# A nanobody against a Bacteroidales DUF2185 protein

A leucine on a strand of the target lay where the nanobody's CDR1 and CDR3 loops met, offering both a nonpolar side chain and an accessible backbone. The target was a DUF2185 domain-containing protein from Bacteroidales, possibly just one domain of it.

Target sequence: MKLKEEQKNKSVLTTSYVLTNGSPVTFVLYDEDGDWQLFGEEDVTDDEDAYLVSVDEILEMEPALRKLPDLQPGQAATREKDSTRWFIVEEEK

Starting nanobody: EVQLVESGGGLVQPGGSLTLSCAASGSTGPIQYMAWYRQAPGKKRELVAGINIRGNTDYMDSVKGRFTISRDNAKNSVYLQMNSLRAEDTAVYYCAAERIGGRLSIEHYWGQGTLVTVSS

Folding the sequences together gives this model.
């Protein structure tokens, strides 16, 4: 599944660091349930920093996500903050 | 576990109004997103209107200007004011909710639905 091909109003999880502080999204998980989790470099261990936004909102805020490759459920991708080149990793959440 | 209870459905004449209500129970935290979907016989379930915890709203085109979604965050409740009802608004209306669960998962909940019939 590519994030840019998702329904525009589908909710995805991100952080206040991405939404409020402008942190680049550098880690993406497409989880086993078919939901998306999108993080910057900040550690997120507390659900107080997590928020739901639409696919359309996050694609507008982080254009690098349009270059995200196809992910299978349970796969993750990562990038350097100054690059649009994503690398697929397998990550358990 | 979160349970959603809809109310306010019924029979109404074209041009009439109804208010749908949905209360979420069993959550100790805020519900991040609440929405109304509808499904008419033989059709796919479709998003009617949604509202997030920050108050941002989204509407399907055919209901803009006629329907208003609102929420009460303290009660974890969502409302749909439906005005200028038309026969094509006839459907079962479902409340939906999303919250963030353990390990930052997205939890999805659905109500059982409430019937709205718009007929002369």
């Amino acid at each position: 599944m590519k994030l840019k091909e998702e329904q525009k109003n589908k909710s995805v999880l991100t952080t206040s660091y991405v939404l409020t502080n402008g942190s680049p999204v550098t880690f993406v998980l497409y989880d086993e349930d078919g939901d998306w989790q999108l993080f910057g470099e900040e550690d997120v261990t507390d659900d107080e920093d997590a928020y739901l936004v639409s696919v359309d909102e996050i694609l507008e805020m982080e254009p690098a996500l349009r270059k995200l490759p196809d992910l299978q459920p349970g796969q993750a991708a990562t990038r350097e903050k100054d690059s649009t080149r994503w690398f697929i990793v397998e990550e358990e959440k | 576990e979160v349970q959603l209870v809809e109310s306010g459905g019924g029979l109404v004449q074209p041009g009439g109004s109804l208010t749908l209500s949905c209360a979420a129970s069993g959550s100790t935290g805020p519900i991040q997103y609440m929405a109304w979907y509808r499904q008419a016989p033989g059709k796919k379930r479709e998003l009617v209107a949604g509202i997030n915890i920050r108050g941002n709203t989204d509407y399907m085109d055919s209901v803009k200007g006629r329907f208003t979604i609102s929420r009460d965050n303290a009660k974890n409740s969502v409302y749909l004011q439906m005005n200028s009802l038309r026969a094509e608004d006839t459907a079962v209306y479902y409340c939906a909710a999303e919250r963030i669960g353990g390990r930052l998962s997205i939890e999805h909940y659905w109500g059982q639905g409430t019937l709205v019939t718009v007929s002369s």

All structures and binding changes here were predicted by computation, not observed in experiments. Numbering runs sequentially along each chain and follows no antibody scheme.

That leucine, target Leu52, initially touched binder Gln32, Ile100 and Ile106. Binder Glu98 hydrogen-bonded to target Ser11, and binder Arg54 formed a salt bridge with target Glu57. Each design was made from the best so far, called the baseline, and compared with it. Replacements were always in the binder, and the residues they contacted were the target's.

## CDR3 at target Leu13 and Asp35

I100V/H108R changed Ile100, which lay against target Leu13, Ala50, Tyr51 and Leu52, and His108, which grazed Asp35. Predicted binding improved, and this design became the baseline. Arg108 formed a salt bridge with Asp35, Val100 lost Tyr51, and binder Gln32 gained a hydrogen bond to the Ala50 backbone. The charge pair plausibly helped, although neither replacement was tested alone.

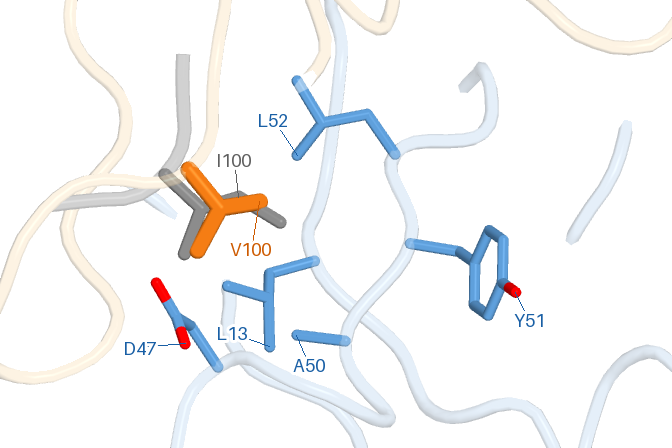
I100V near target Leu13, Ala50, Tyr51 and Leu52, with the old side chain gray, the new one orange and target residues blue. Dashes in these pictures mark polar contacts in a single prediction; some don't hold up in repeat predictions, and the text doesn't count them.

## CDR1 and CDR2 along the target's strands

N52Y replaced a CDR2 asparagine that only brushed target Glu57. It yielded a tighter predicted binder and was carried forward. Binder Tyr52 lay across target Leu52, Val53 and Ser54, hydrogen-bonding to Ser11 and the Ser54 backbone, while binder Arg54 engaged Tyr51 and Glu57. Tyrosine probably suited this surface because its ring could cover the strand while its hydroxyl reached polar partners.

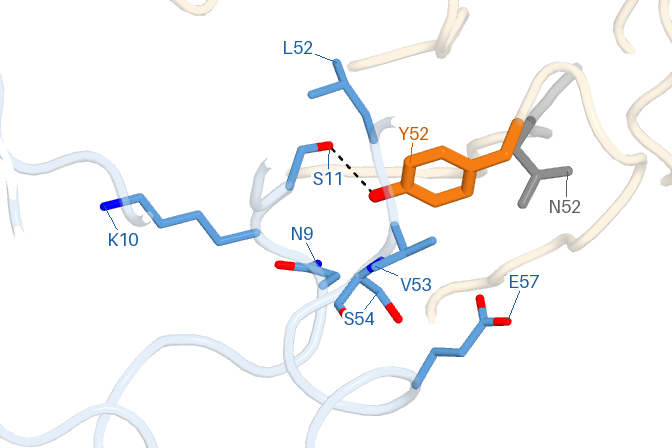
N52Y beside target Ser11, Leu52, Val53, Ser54 and Glu57.

Y33F/Y52F removed the hydroxyls from that tyrosine and from CDR1 Tyr33, which lightly touched target Ser11. The pair disfavored modelled binding. Phe52 still covered the strand but made no hydrogen bonds, Phe33 remained marginal, and binder Arg54 lost Tyr51. The missing bonds may have outweighed the packing gained elsewhere, though Phe33 could also have contributed.

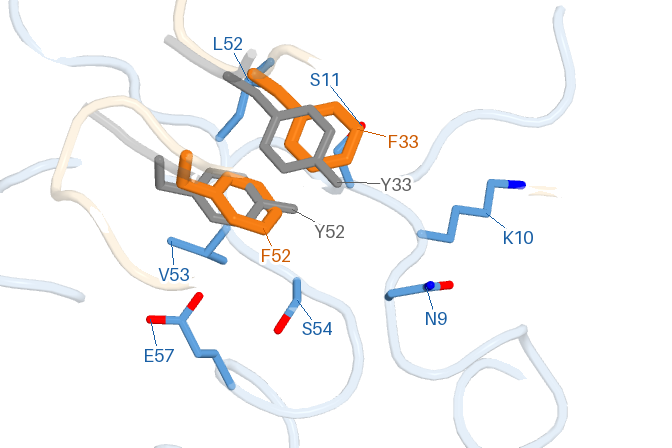
Y52F and Y33F near target Asn9, Ser11, Leu52 and Ser54.

## CDR3 on the nonpolar patch

T28S/V100I/L104F altered Thr28, which had no stable contact, Val100 on target Leu13, Ala50 and Leu52, and Leu104 on Phe39 and Asp47. The computed result was a gain, and all three replacements entered the baseline. Ile100 recovered Tyr51. Phe104 spread over Leu13, Phe39, Val44 and Ala50 and kept the hydrogen bond from its backbone to Gln37, while binder Gln32 lost its bond to Ala50. Fuller coverage of this nonpolar patch was the likely benefit, but the credit could not be divided.

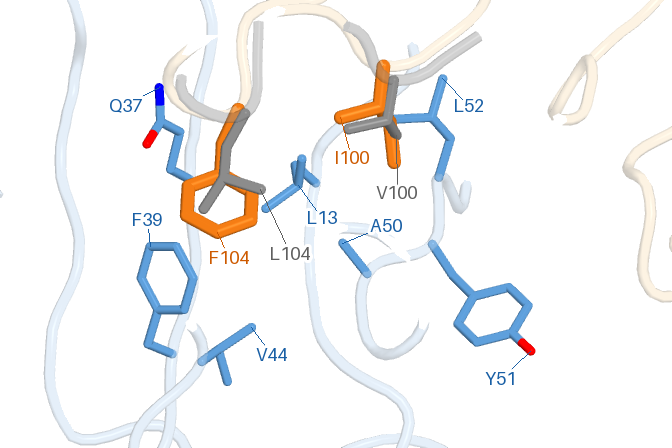
L104F and V100I among target Leu13, Phe39, Val44, Ala50 and Tyr51.

I106H replaced the isoleucine resting on target Val12, Asp35 and Leu52. Predicted binding deteriorated. His106 kept Asp35 and Leu52 but exchanged Val12 for Ser11, suggesting that a flat, polar ring fitted less well than a branched hydrocarbon.

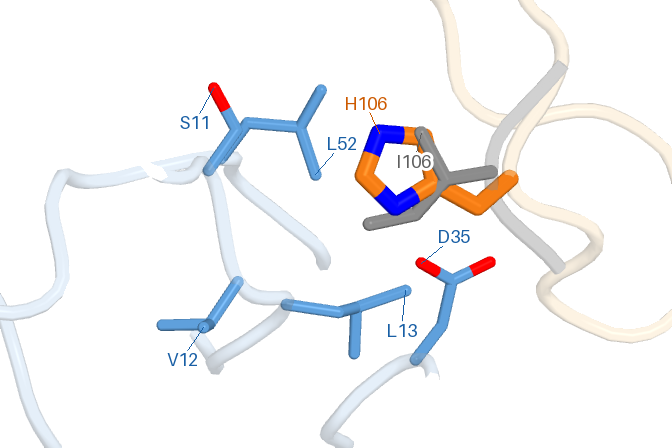
I106H beside target Ser11, Val12, Asp35 and Leu52.

E98Y/F104W enlarged Glu98, the partner of target Ser11, and Phe104 on the nonpolar patch. It yielded a far looser binder in the prediction. Tyr98 leaned on Ser11 and Leu52 without the hydrogen bond, and Trp104 additionally reached Thr15 and Asp46. The nanobody shifted, separating its Gln32 from target Tyr51 and its Ile106 from Val12. The added bulk may have displaced it.

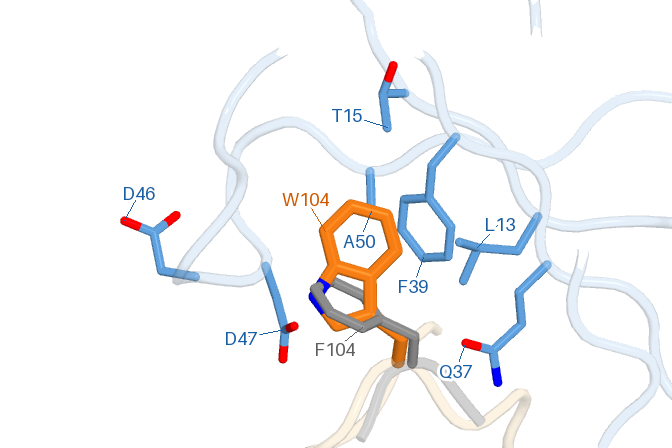
F104W among target Leu13, Thr15, Phe39, Asp46 and Ala50.

## The loops around target Glu57 and Ser11

R54I/N56H/F104L changed Arg54, which touched target Leu19 and Tyr51 and paired with Glu57, along with Asn56 at the fringe of Glu57 and Phe104 on the patch. Together they disfavored predicted binding. Ile54 kept only Tyr51, His56 stayed peripheral, and Leu104 held only Leu13 and Phe39. Either the lost salt bridge or the thinner packing could have been responsible.

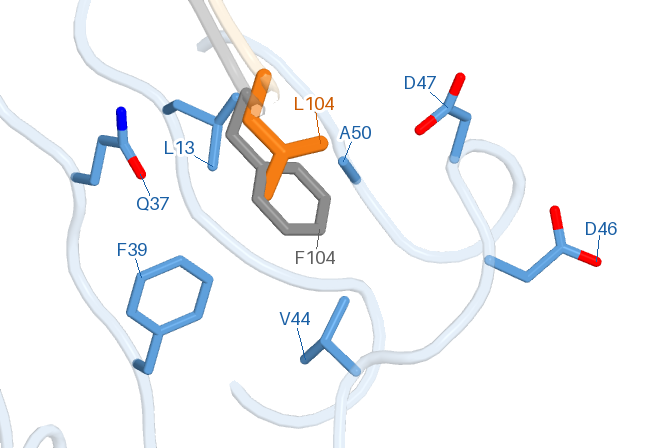
F104L near target Leu13, Gln37, Phe39, Val44 and Ala50.

Y33W/E98H replaced binder Tyr33, which skimmed target Ser11, and Glu98, which bonded to it. The computed result was a large loss relative to the baseline. The complex could not be modelled reliably, so crowding around Ser11 remained a conjecture.

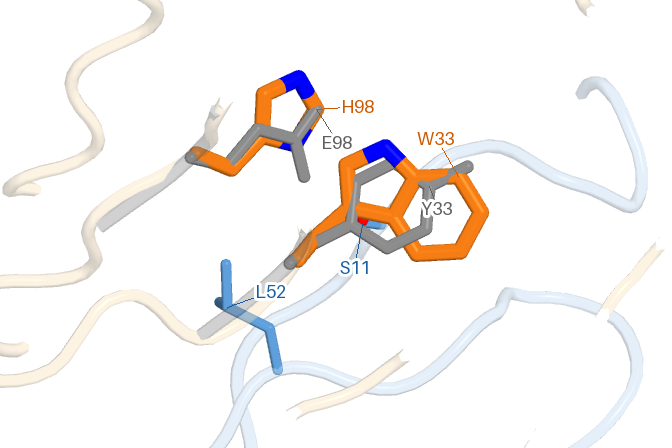
E98H and Y33W laid onto the earlier design's pose, near target Ser11 and Leu52.

Y33T/E98T/F104V put smaller side chains at the same positions by Ser11 and in place of the ring on the patch. Predicted binding deteriorated sharply, and the nanobody's placement was uncertain. Shorter residues may have failed to reach their partners, but no contacts were available to check this.

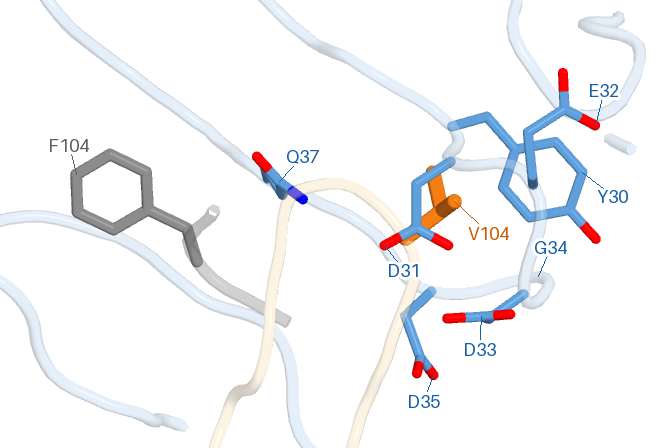
F104V laid onto the earlier design's pose, with target Tyr30 through Asp35 and Gln37.

R54N/E98N/I100L neutralized the binder's partners for target Glu57 and Ser11 and reshaped Ile100, which lay on Leu13 and Ala50 through Leu52. It yielded a much looser predicted binder. With no dependable structure, the effects of charge and shape could not be separated.

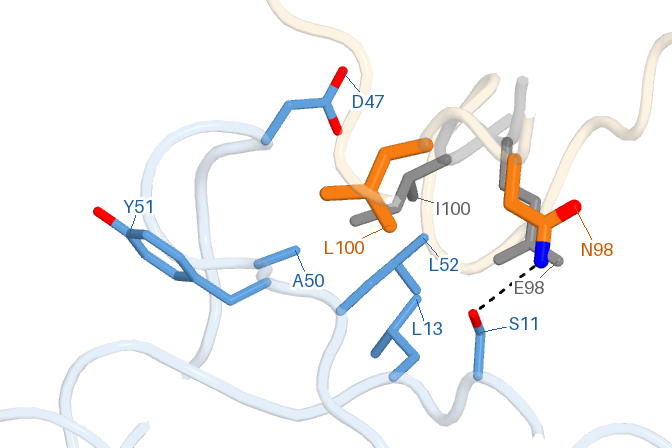
I100L and E98N with target Ser11, Leu13, Ala50, Tyr51 and Leu52.

Y33R/I100L/I106L changed Tyr33 beside target Ser11 and both CDR3 isoleucines touching Leu52. The combination strongly disfavored modelled binding. Arg33 hydrogen-bonded to Ser11 and the Asn9 backbone, but Leu100 lost Tyr51, Leu106 lost Val12, and binder Phe104 lost its bond to Gln37. Leucine branches farther from the backbone than isoleucine and may have fitted poorly, though the new charge could also have been costly.

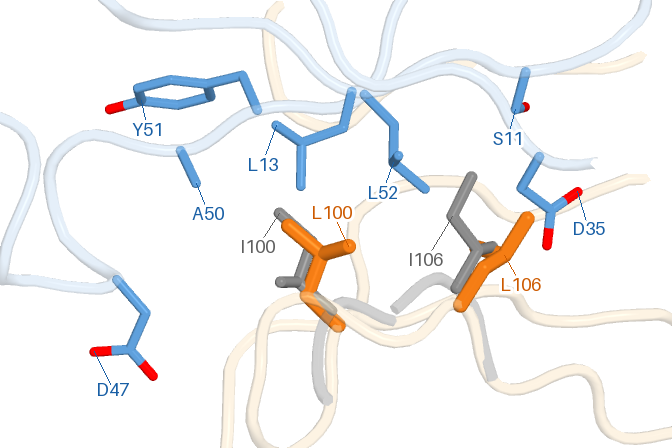
I100L and I106L near target Leu13, Asp35, Tyr51 and Leu52.

## Around target Tyr51 and the rim

I53T/D58E altered CDR2 Ile53, which rested on target Tyr51, and Asp58, which scarcely reached Asn9. The prediction was a loss against the baseline. Glu58 settled against Asn9, but Thr53 made no lasting contact, and binder Gln32 lost both Tyr51 and its bond to the Leu52 backbone. Nonpolar bulk at position 53 may have supported that neighboring arrangement.

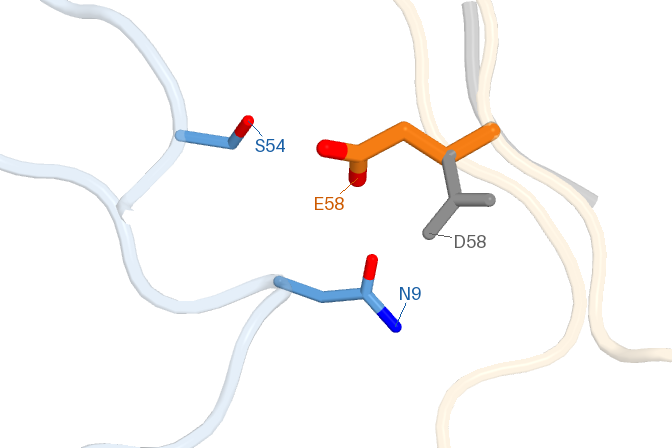
D58E with target Asn9 and Ser54.

I53M/F104N replaced the same isoleucine on Tyr51 and the phenylalanine on the patch. Computed binding deteriorated. Met53 retained Tyr51, while Asn104 kept Leu13 and the Gln37 bond but gave up Phe39, Val44 and Ala50. A small amide probably covered the patch poorly, and a regained bond from binder Gln32 to Ala50 did not compensate.

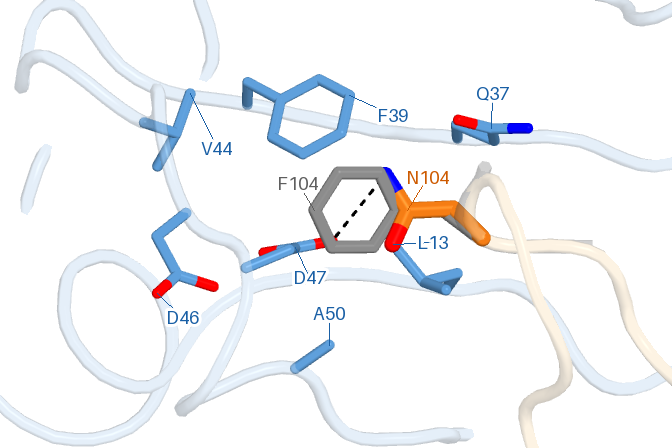
F104N among target Leu13, Gln37, Phe39, Val44 and Ala50.

Q32L/N56S/S105R changed Gln32, which touched target Tyr51 and Leu52 and bonded to the latter's backbone, plus Asn56 and Ser105, in faint contact with Glu57 and Gln37 respectively. It yielded a looser modelled binder. Leu32 packed similarly without the bond, Ser56 stayed marginal, and binder Tyr52 lost packing against Ser11 and Ser54. Arg105 formed salt bridges with target Asp31 and Asp33, which apparently could not offset those losses.

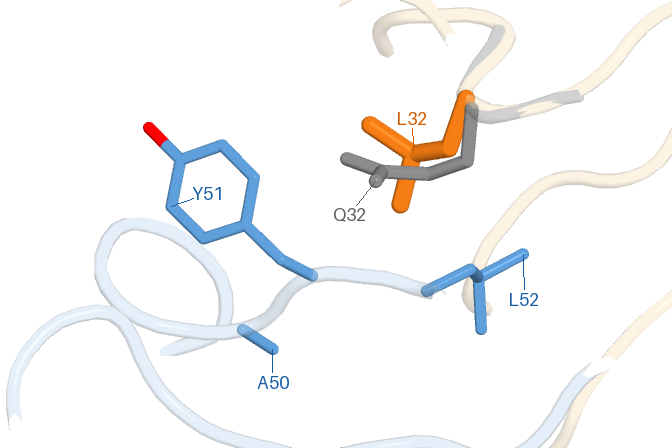
Q32L beside target Ala50, Tyr51 and Leu52.

## CDR3 at target Val12 and Leu13

I106V shortened the side chain lying on target Val12, Asp35 and Leu52. The replacement disfavored predicted binding. Val106 lost Val12, as histidine and leucine had, which suggested that isoleucine's length and branching together provided the reach.

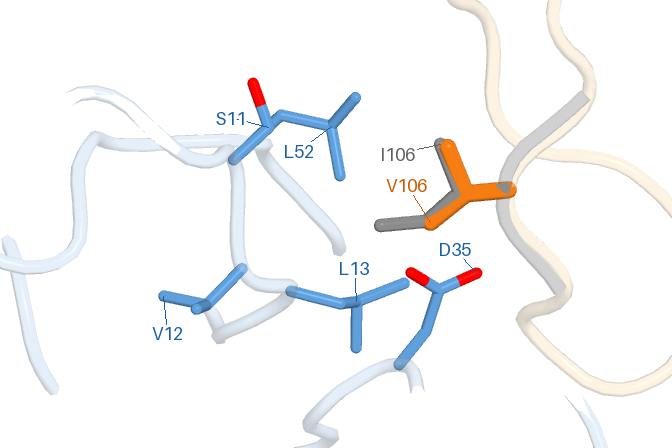
I106V near target Val12, Asp35 and Leu52.

I100W put tryptophan where isoleucine met target Leu13, Ala50, Tyr51 and Leu52. The computed result was a large loss, with no trustworthy placement of the nanobody. The indole was probably too big for a space that had accommodated valine and isoleucine.

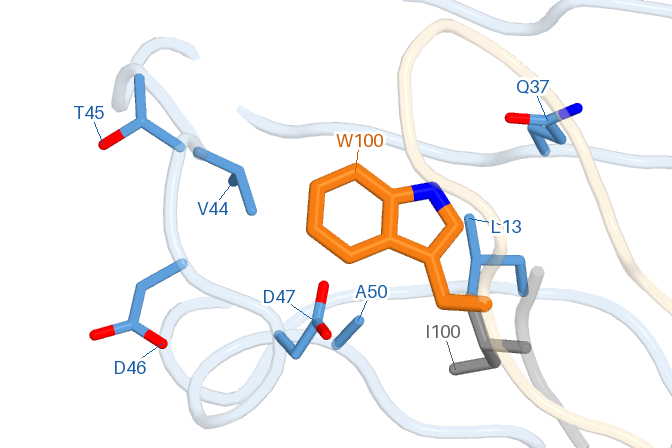
I100W with target Leu13, Gln37, Val44, Asp47 and Ala50.

## Polar contacts at target Ser54 and Ser11

N56Q lengthened the CDR2 amide that grazed target Glu57. Predicted binding remained comparable, and the baseline was kept. Gln56 lay against Glu57 and hydrogen-bonded to it and to Ser54. Those bonds may only have repaid the cost of shedding water and ordering a flexible side chain.

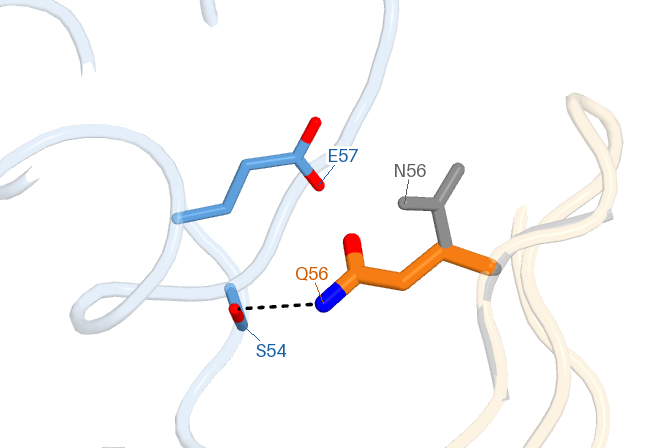
N56Q beside target Ser54 and Glu57.

E98G removed the CDR3 side chain that hydrogen-bonded to target Ser11. It yielded a far looser predicted binder, whose position on the target was unresolved. Every design that replaced Glu98 had fared much worse, and this one isolated the position. The lost bond was a plausible cause, though glutamate may also have helped shape the loop.

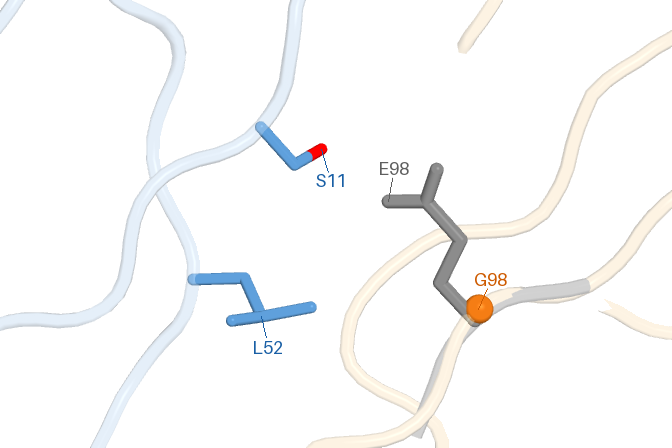
E98G laid onto the earlier design's pose, near target Ser11 and Leu52.

## The whole interface

The best design carried T28S/N52Y/L104F/H108R, with position 100 restored to isoleucine. It was predicted to bind far better than the starting nanobody, and its interface was modelled with confidence.

Final sequence: EVQLVESGGGLVQPGGSLTLSCAASGSSGPIQYMAWYRQAPGKKRELVAGIYIRGNTDYMDSVKGRFTISRDNAKNSVYLQMNSLRAEDTAVYYCAAERIGGRFSIERYWGQGTLVTVSS

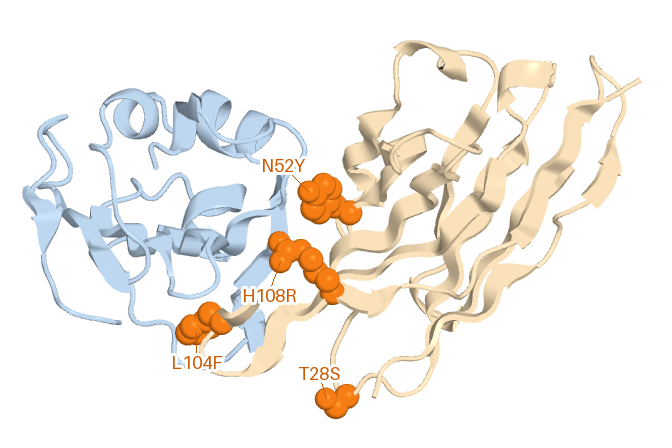
The final complex, with the target pale blue, the binder pale orange and side chains that differ from the start as orange spheres.

The predictions favored a closely fitted nonpolar CDR3: a compact, beta-branched residue at 100 beside target Leu13 and Leu52, phenylalanine at 104 over Phe39 and Val44, and isoleucine at 106 reaching Val12. Around it they favored binder Glu98 and Tyr52 bonded to target Ser11, and binder Gln32 bonded to the Leu52 backbone. The best design also placed Ile53 on target Tyr51 and paired Arg54 and Arg108 with target Glu57 and Asp35, although these positions, like 32 and 104, were only varied in combination.

The predictions argued most strongly against replacing Glu98 or putting tryptophan at 100. They also disfavored reshaping Ile106, and designs that shrank the residue at 104 or removed the Tyr52 hydroxyl. Extra polar contacts from binder positions 33, 56 and 105 came with no net predicted gain and did not justify giving up an established contact.